Optimizing an Antibody Fv Against Ribosomal Protein L19

The target is 50S ribosomal protein L19 from Candidatus Roizmanbacteria, a protein of the large ribosomal subunit. The chain used here may be only one domain of it.

Target sequence: MANHIIVKDVDCKIGDTIKISYSFKEGDKFKKQIFQGILLAIKGEGNNRMITVRKLSHDNLGIERIFPVISPFIESVTVVKHGVVRRSKLYFIRKLSESELRDRLT

The binder is an antibody Fv, a heavy variable domain paired with a light one. The prefixes H: and L: mark its two chains, and a residue without a prefix belongs to the target. Numbers run straight along each chain and do not follow an antibody numbering scheme.

Starting binder: VH: DVQLQQSGAELVRPGASVKLSCKASGYLFRLFAIHWVKQTPVHGLEWIGAINAGSGWNAYSQKFKGKATKTADKSSSTAYMELRSLTSEDSAVYYCTIKDPLIDALDYWGQGTLVTVSS VL: DIVMTQSPKSMSMSVGERVTLSCKASENVDNALSWYQQKPEQSPKLLIYGASNRFTGVPDRFTGSGSATDFTLTLSSVQAEDLADYYCGQNLYRPYTFGAGTKLELK

Here is the predicted structure of the unmutated complex.
Amino acid sequence: MANHIIVKDVDCKIGDTIKISYSFKEGDKFKKQIFQGILLAIKGEGNNRMITVRKLSHDNLGIERIFPVISPFIESVTVVKHGVVRRSKLYFIRKLSESELRDRLT
Amino acid sequence: DVQLQQSGAELVRPGASVKLSCKASGYLFRLFAIHWVKQTPVHGLEWIGAINAGSGWNAYSQKFKGKATKTADKSSSTAYMELRSLTSEDSAVYYCTIKDPLIDALDYWGQGTLVTVSS
Amino acid sequence: DIVMTQSPKSMSMSVGERVTLSCKASENVDNALSWYQQKPEQSPKLLIYGASNRFTGVPDRFTGSGSATDFTLTLSSVQAEDLADYYCGQNLYRPYTFGAGTKLELK
């Protein structure tokens, strides 16, 4: 399992807080969307690579989104904060309640 | 310091093409989208489109699709916009500006390039 | 396209007066609204982003407020250097669109 990945010329590491700005078509309009969260997983190879990003919602629910690394709809990727999360801490993070995770990472 | 240096004023004939440049410094060019904005007294500020050389993202206002072509050169940190088939309606000041992804706003603007189309 | 309607078109004010500028969007733009200042023969300068956040170096007398469709820019005490055109712009939907501007003149 890769520990880091270049996404749109930005070096992202598992555990980093990243901000993804992208657009999607809603009806006949393009709407901008920003998703900020922790890079949890990197999957696939070559042009089929995907990243999983997780953030907490206001209702203490975790929201995960999966982004194709080569998606033409991604406008930019920004590393907001570098994390110091090892593989064992990934397992640990997934065991935490949403409240506990928010306290440790926000 | 973030700076956007635009190419000099252009006086061109109808039907010709012009290629405007916007050289960026003081930030990592591949991380920020360059946006292009047209300004005239009649129509005010009009968004033309944007390009992010790092992500490959490229977007146009439908009004300017076919009129404007944007490119970017990462090695020189320069964005370009070519305007084709010029008419008097293309006479304007053209700005390049950066969208800062952290604040999601157009925070630094070039000085503008005046394009005058006359016979 | 989302239409951004600014009012008033222009106003004349004395130094020290409180000024409120209006910007209304034809559709909900959440907080994706910026305010710009443009002085004569200069490029636009960002004042406010995200409806209410002052950009770096912008004086405290500038305050942005509002959300969704109704936005305001307030100058608590107008100064001579505030003579300019003021524009709002939305960047939630493509194409990004700007208001026609408000000209602030000093008496």

The site lies mostly on β-strands, with two loop segments beside them. It is rich in lysine: K8, K19, K29, K31 and K32 all lie within it. Acidic D9, E26 and E75 interrupt that positive surface, and F30, I34, F73 and I74 add greasy patches.

The starting binder meets this surface with both chains. In the first heavy-chain loop (CDR-H1), H:R30 hydrogen-bonds to the backbone of D9. In CDR-H2, H:N52 and H:S55 reach the backbone of E75, and H:W57 lies against I74 and E75. In CDR-H3, the backbones of H:P101 and H:L102 bond to K19, while H:D104 forms a salt bridge with K32. On the light chain, L:E27 in CDR-L1 pairs with K29, and residues 91 to 94 of CDR-L3 run along K29 to K32. Both the structures and the outcomes below are computed, not measured: each mutation is judged by how a structure prediction model rates the interface with it and without it.

The first mutant is H:K99L/L:D30E. H:K99, in CDR-H3, forms a salt bridge with E75 but also sits close to K32, which carries the same charge. L:D30, in CDR-L1, has no steady contact. The H:K99L/L:D30E variant binds the target better, probably, and becomes the running best. H:L99 now only grazes K32, while L:E30 forms a salt bridge with K31. L:Y96 gains a hydrogen bond to K32, though H:W57 loses its contact with I74 and the L:N91 side chain lets go of K32. A likely reason is charge: one positive side chain leaves a lysine-rich area, and a longer acid reaches a lysine.

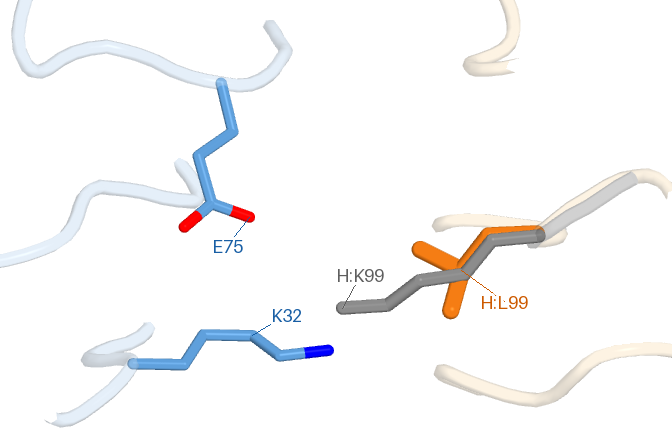
Close-up of H:K99L with target residues K32 and E75; the old side chain is gray, the new one orange and the target's residues blue. Dashes in these pictures mark polar contacts in a single prediction; the description keeps to bonds found in a majority of the models.

The next mutant, H:R30L/L:N91Y/L:Y93L, changes three contact residues. H:R30 bonds to and lies against D9, L:N91 holds K32 through its backbone, and L:Y93 hydrogen-bonds to E26 while covering K29 and K31. The binding outcome for this triple mutant, with the running best as the point of comparison, is a large predicted loss, so the running best stands. The model settles on no reliable placement for the mutant, so its new contacts cannot be read. Leucine at H:30 and L:93 gives up both a charge and a polar group, which plausibly contributes, but the three mutations cannot be separated.

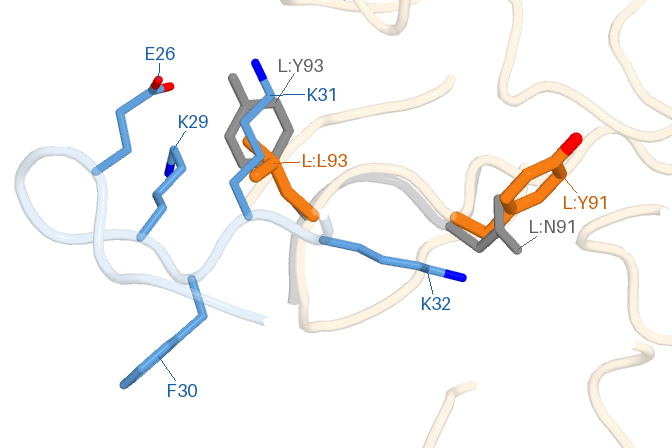
Close-up of L:Y93L and L:N91Y, laid onto the earlier design's pose, with target residues E26, K29, F30, K31 and K32.

L:N91L/L:R94N stays within CDR-L3. L:N91 again offers its backbone bond to K32. L:R94 hydrogen-bonds to S23, pairs backbone to backbone with F30 and lies against F30's ring. In the L:N91L/L:R94N variant, recognition of the target is predicted to be poorer, and the mutant is set aside. L:L91 hardly reaches K32, and L:N94 keeps only the backbone pairing with F30. Elsewhere, H:D104 gains a salt bridge with K19 but leaves I34, H:L102 loses its bond to K19, and L:Y96 loses its bond to K32. The combined loss of polar contacts is the probable cause, with neither mutation singled out.

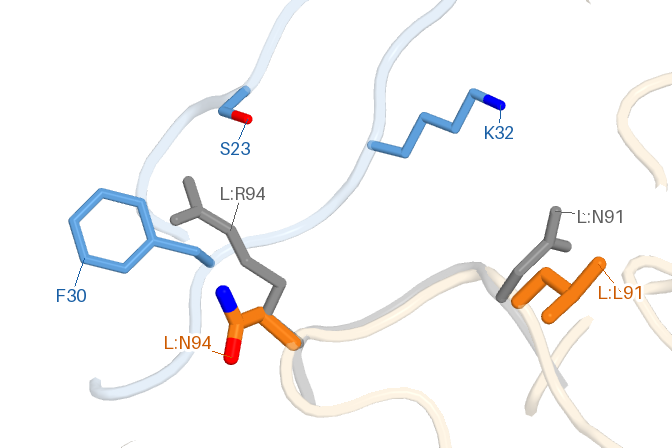
Close-up of L:R94N and L:N91L with target residues S23, F30 and K32.

H:S55N/L:Y96W pairs a CDR-H2 mutation with one in CDR-L3. H:S55 touches K8 and hydrogen-bonds to the backbone of E75, and L:Y96 hydrogen-bonds to K32. With H:S55N/L:Y96W, the binder is expected to bind less tightly, and the running best is kept. H:N55 preserves both of the serine's contacts, whereas L:W96 merely brushes K32. H:N52 also loses its bond to E75, and H:K74, a framework residue, loses its salt bridge with D9. The polar contacts lost around the mutations may explain the drop better than anything H:N55 does directly.

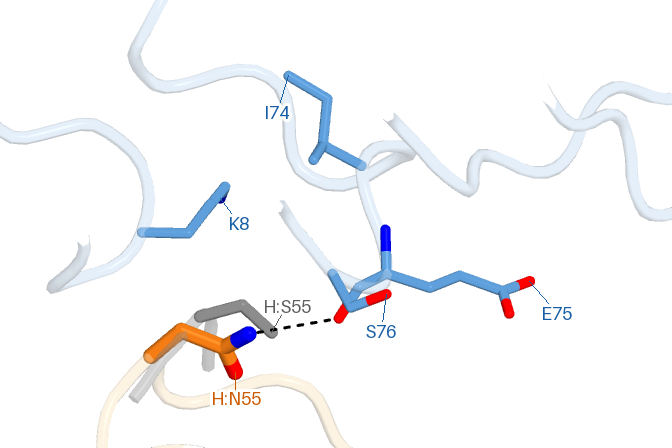
Close-up of H:S55N with target residues K8, I74, E75 and S76.

H:S55L/L:E27I puts greasy side chains at two polar positions. H:S55 has the contacts just described, and L:E27 forms its salt bridge with K29. H:S55L/L:E27I likely makes the binder, relative to the running best, a much looser binder, so it is not carried forward. H:L55 lies against K8 and E75 but makes no hydrogen bond, and L:I27 rests on K29 without a charge to offer. H:L31 gains contact with D9, H:K74 loses D9, and L:R94 trades S23 for a salt bridge with E75. The likely lesson is that greasy contact alone does not replace a hydrogen bond and a salt bridge on so charged a surface.

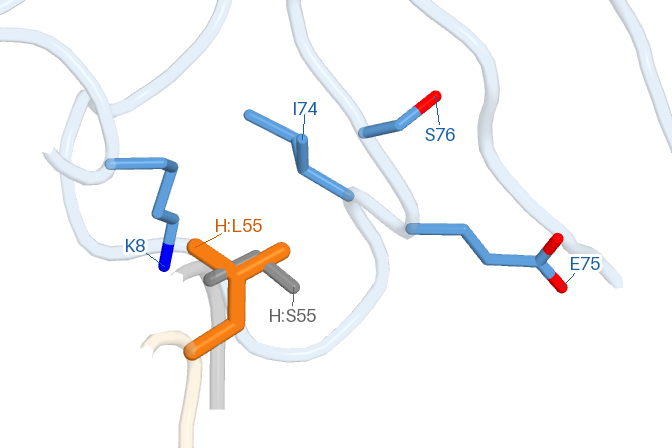
Close-up of H:S55L with target residues K8, I74, E75 and S76.

H:D104L/L:R94P alters one residue in each chain's third loop. H:D104 pairs with K32 and touches I34, and L:R94 has its contacts with S23 and F30. The H:D104L/L:R94P variant binds the target far worse, probably, and the running best is unchanged. No dependable pose emerges, so the new contacts are unknown. Leucine cannot answer the charge of K32, which is one plausible reason, though the proline may matter as much.

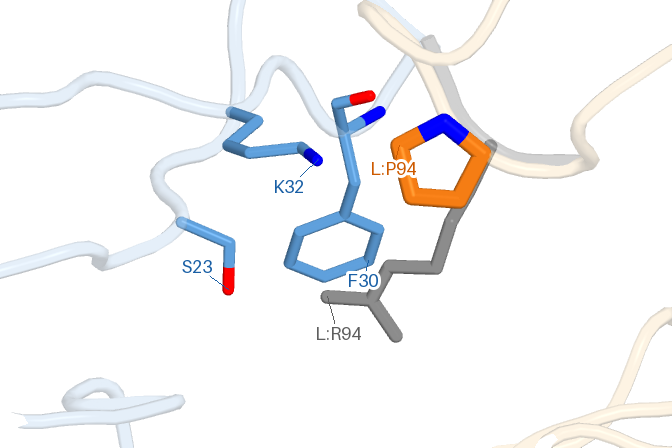
Close-up of L:R94P, laid onto the earlier design's pose, with target residues S23, F30 and K32.

H:D104G/L:E30Y/L:R94K returns to two of those positions and adds a third. H:D104 and L:E30 form salt bridges with K32 and K31, and L:R94 still touches S23 and F30. The binding outcome for this mutant, with the running best as the point of comparison, is a large predicted loss, and it is dropped. Again the model is unsure where the binder sits. The mutant removes two acids that face lysines, the likeliest source of trouble, but the share of each mutation is unknown.

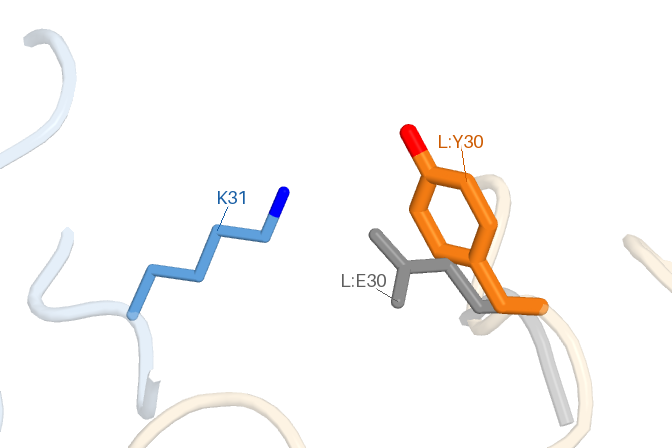
Close-up of L:E30Y, laid onto the earlier design's pose, with target residue K31.

In H:L31Q/L:Y93R/L:R94Y, the heavy-chain mutation falls at a residue that only skims D9, V10 and S76. L:Y93 bonds to E26 and covers K29 and K31, and L:R94 keeps its bonds to S23 and F30. In this variant, recognition of the target is predicted to be much poorer, and the running best remains in place. The pose is too uncertain to interpret. L:Y93R brings a positive charge toward K29 and K31, so repulsion is a reasonable suspicion, not an isolated cause.

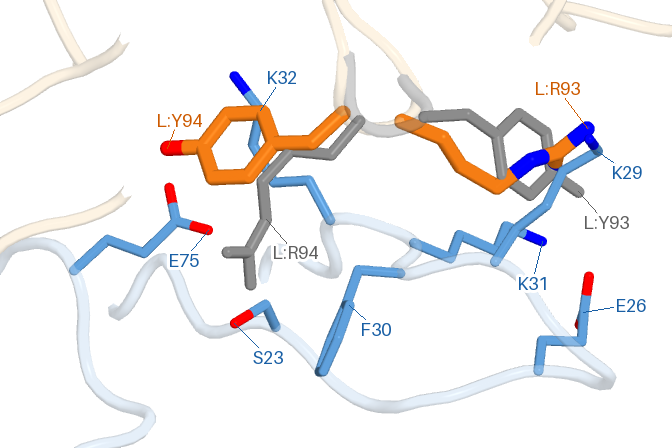
Close-up of L:R94Y and L:Y93R, laid onto the earlier design's pose, with target residues S23, E26, K29, F30, K31, K32 and E75.

L:L92K/L:Y96F keeps to CDR-L3. L:L92 lies against K31 and pairs backbone to backbone with K32, while L:Y96 hydrogen-bonds to K32. With L:L92K/L:Y96F, the binder is expected to bind far less tightly, and it is not adopted. L:K92 keeps both of the leucine's contacts and even adds a bond to the backbone of K32, but L:F96 has no hydroxyl and only grazes that lysine. An added positive charge beside K31 and K32 probably outweighs the extra bond, although the loss at L:96 may share the blame.

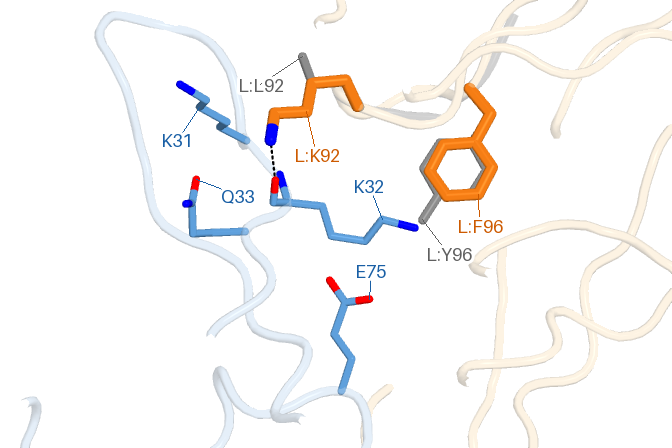
Close-up of L:L92K and L:Y96F with target residues K31, K32, Q33 and E75.

H:L28I/H:A33T/H:I34M changes three CDR-H1 residues, none of which has a steady contact with the target. H:L28I/H:A33T/H:I34M likely makes the binder, relative to the running best, a tighter binder, and it becomes the new running best. H:T33 now hydrogen-bonds to E75 and lies against it, while H:I28 and H:M34 still touch nothing steadily. The threonine's polar contact is the visible candidate for the gain, but the other two mutations could help by shaping the loop.

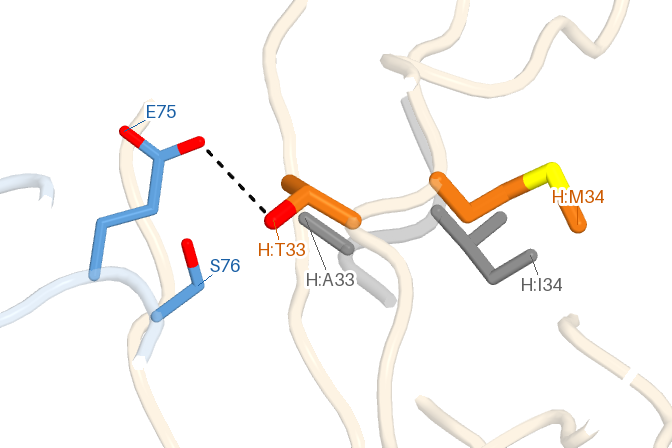
Close-up of H:A33T and H:I34M with target residues E75 and S76.

L:L92I/L:R94S revisits CDR-L3. L:L92 still lies on K31 and pairs with K32, and L:R94 still bonds to S23 and F30 and covers F30's ring. The L:L92I/L:R94S variant binds the target about equally, probably, so the running best is retained. L:I92 reproduces the leucine's contacts. L:S94 keeps the backbone pairing with F30 but loses the arginine's side-chain contacts. Isoleucine is close to leucine in size and greasiness, which fits the even result, and the arginine side chain may be less essential than its contacts suggest.

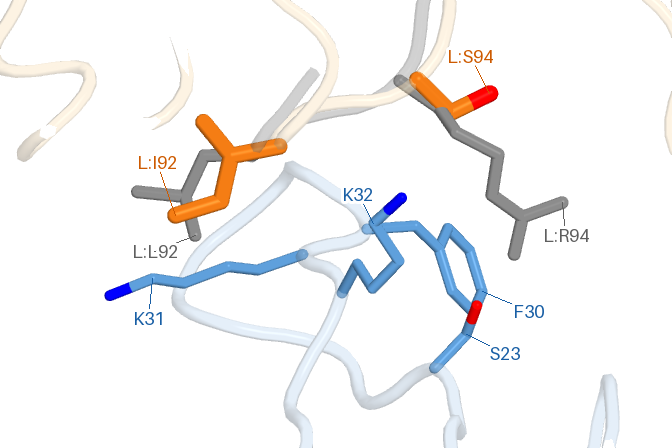
Close-up of L:L92I and L:R94S with target residues S23, F30, K31 and K32.

H:L102I/L:L92N/L:Y96H spans both chains. H:L102 bonds to K19 through its backbone, L:L92 has the contacts just named, and L:Y96, in the present running best, only grazes K32 and E75. The binding outcome for this mutant, with the running best as the point of comparison, is a large predicted loss, and the running best stays. The whole binder shifts on the target. H:I102 keeps its backbone bond and L:N92 its backbone pairing, but L:N92 no longer covers K31 and L:H96 has no steady contact. L:I2 gains contact with K29, and L:R94 gains a salt bridge with E75. Losing the greasy cover over K31 may contribute, but the contacts do not show what drives the shift.

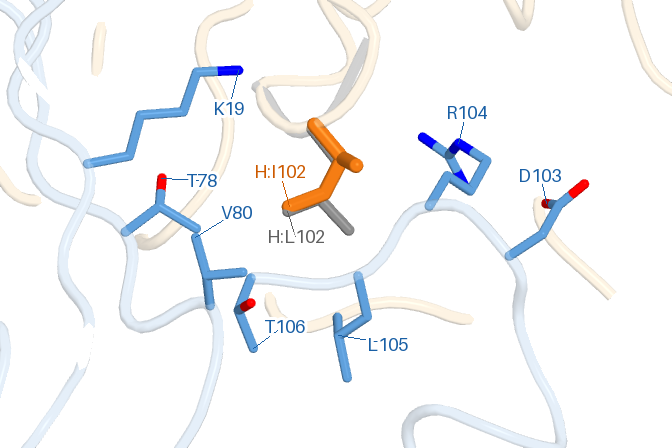
Close-up of H:L102I, with the old binder laid onto the new pose, and target residues K19, T78, V80, D103, R104, L105 and T106.

H:S55D/H:W57K places two charges in CDR-H2. H:S55 touches K8 and bonds to the backbone of E75, and H:W57 lies against I74 and E75. In the H:S55D/H:W57K variant, recognition of the target is predicted to be much poorer, and the mutant is discarded. H:D55 forms a salt bridge with K8, but H:K57 sits near K8 with the same charge. H:R30 and H:K74 both lose their salt bridges with D9, while H:L31 gains contact with D9 and L:R94 with E75. Trading a broad aromatic surface for a positive charge near K8 is the likeliest fault, and the new salt bridge does not make up for it.

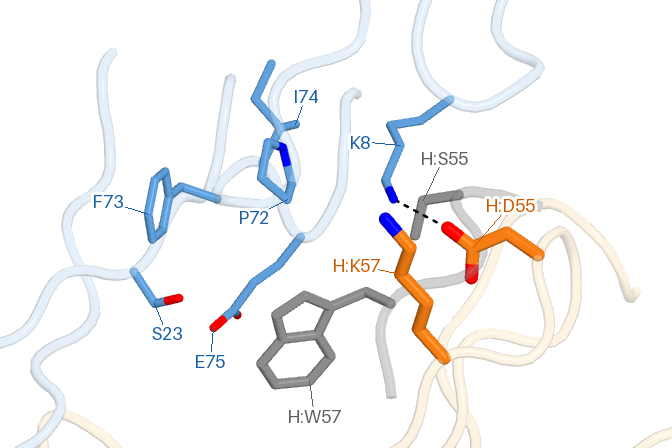
Close-up of H:W57K and H:S55D with target residues K8, S23, P72, F73, I74 and E75.

H:F32R/L:Y96E joins a CDR-H1 residue with no steady contact to L:Y96, which only skims K32 and E75. With H:F32R/L:Y96E, the binder is expected to bind more tightly, and this mutant becomes the running best. Neither new side chain makes a steady contact, and the one change seen is that H:R30 now lies against D9. The contacts therefore explain little. An acid in a lysine-rich neighborhood may help at a distance, but that is only a guess.

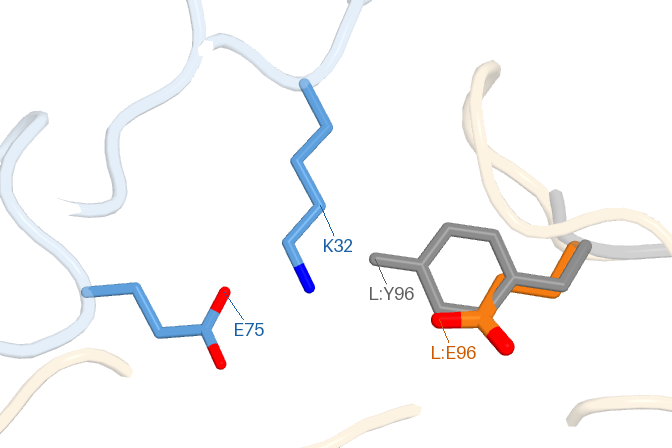
Close-up of L:Y96E with target residues K32 and E75.

H:P101F/L:E30D alters CDR-H3 and CDR-L1. H:P101 bonds to K19 through its backbone and touches T78, and L:E30 forms its salt bridge with K31. H:P101F/L:E30D likely makes the binder, relative to the running best, a looser binder, and it is not carried forward. H:F101 keeps the backbone bond but now lies against S21, E75 and S76, and H:D104 loses its contact with I34. L:D30 has no steady contact. Aspartate is shorter than glutamate, so it probably falls short of K31, though the phenylalanine may also cost something.

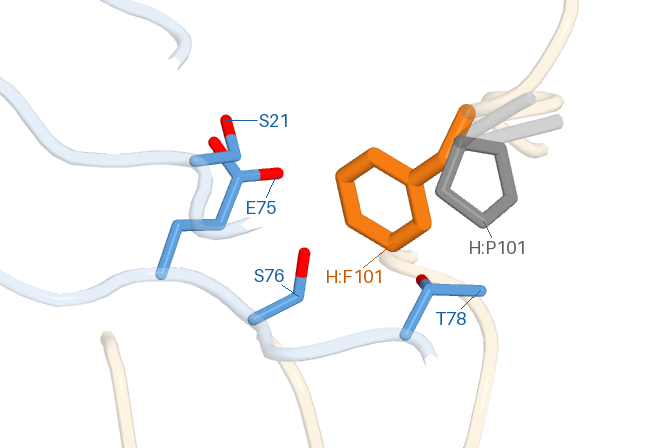
Close-up of H:P101F with target residues S21, E75, S76 and T78.

The overall best is thus the H:F32R/L:Y96E mutant, which also carries H:K99L, L:D30E, H:L28I, H:A33T and H:I34M. It is predicted to bind far better than the starting binder.

Final binder: VH: DVQLQQSGAELVRPGASVKLSCKASGYIFRLRTMHWVKQTPVHGLEWIGAINAGSGWNAYSQKFKGKATKTADKSSSTAYMELRSLTSEDSAVYYCTILDPLIDALDYWGQGTLVTVSS VL: DIVMTQSPKSMSMSVGERVTLSCKASENVENALSWYQQKPEQSPKLLIYGASNRFTGVPDRFTGSGSATDFTLTLSSVQAEDLADYYCGQNLYRPETFGAGTKLELK

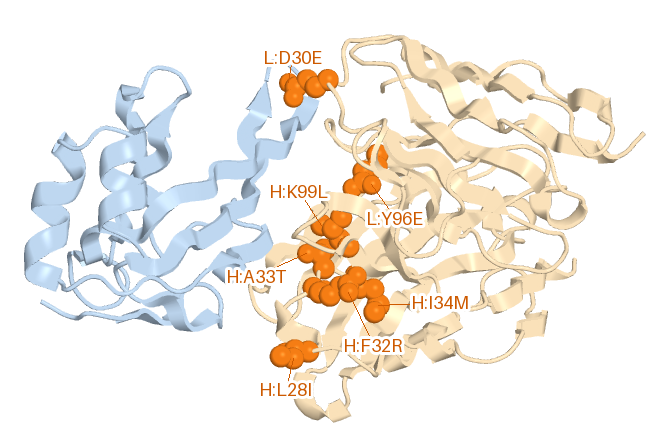
The whole final complex, with the target in pale blue, the binder in pale orange and the side chains that differ from the start as orange spheres.

What this target wants, as far as the predictions show, is a binder that answers its charges one by one. They favor acids facing the lysines: L:E27 toward K29, L:E30 toward K31 and H:D104 toward K32. At L:30 the length of glutamate seems to matter. Basic H:R30 and H:K74 suit D9, and a small polar residue at H:33 suits E75. H:S55 does well as a small polar residue, H:W57 as a broad aromatic one, and L:Y93 as an aromatic that also carries a polar group. L:92 favors a greasy side chain, leucine or isoleucine, over K31. H:P101 and H:L102 hold K19 through their backbones, and L:94 pairs with F30 in the same way. Serine is tolerated at L:94 alongside L:L92I, while asparagine, proline, lysine and tyrosine appear there only in losing combinations. The main thing to avoid is new positive charge near the lysines, as at L:92, L:93 and H:57, followed by greasy replacements for polar or charged contacts. Most of these mutations were tried together, so each lesson is a well-supported suspicion to be tested singly, not a settled rule.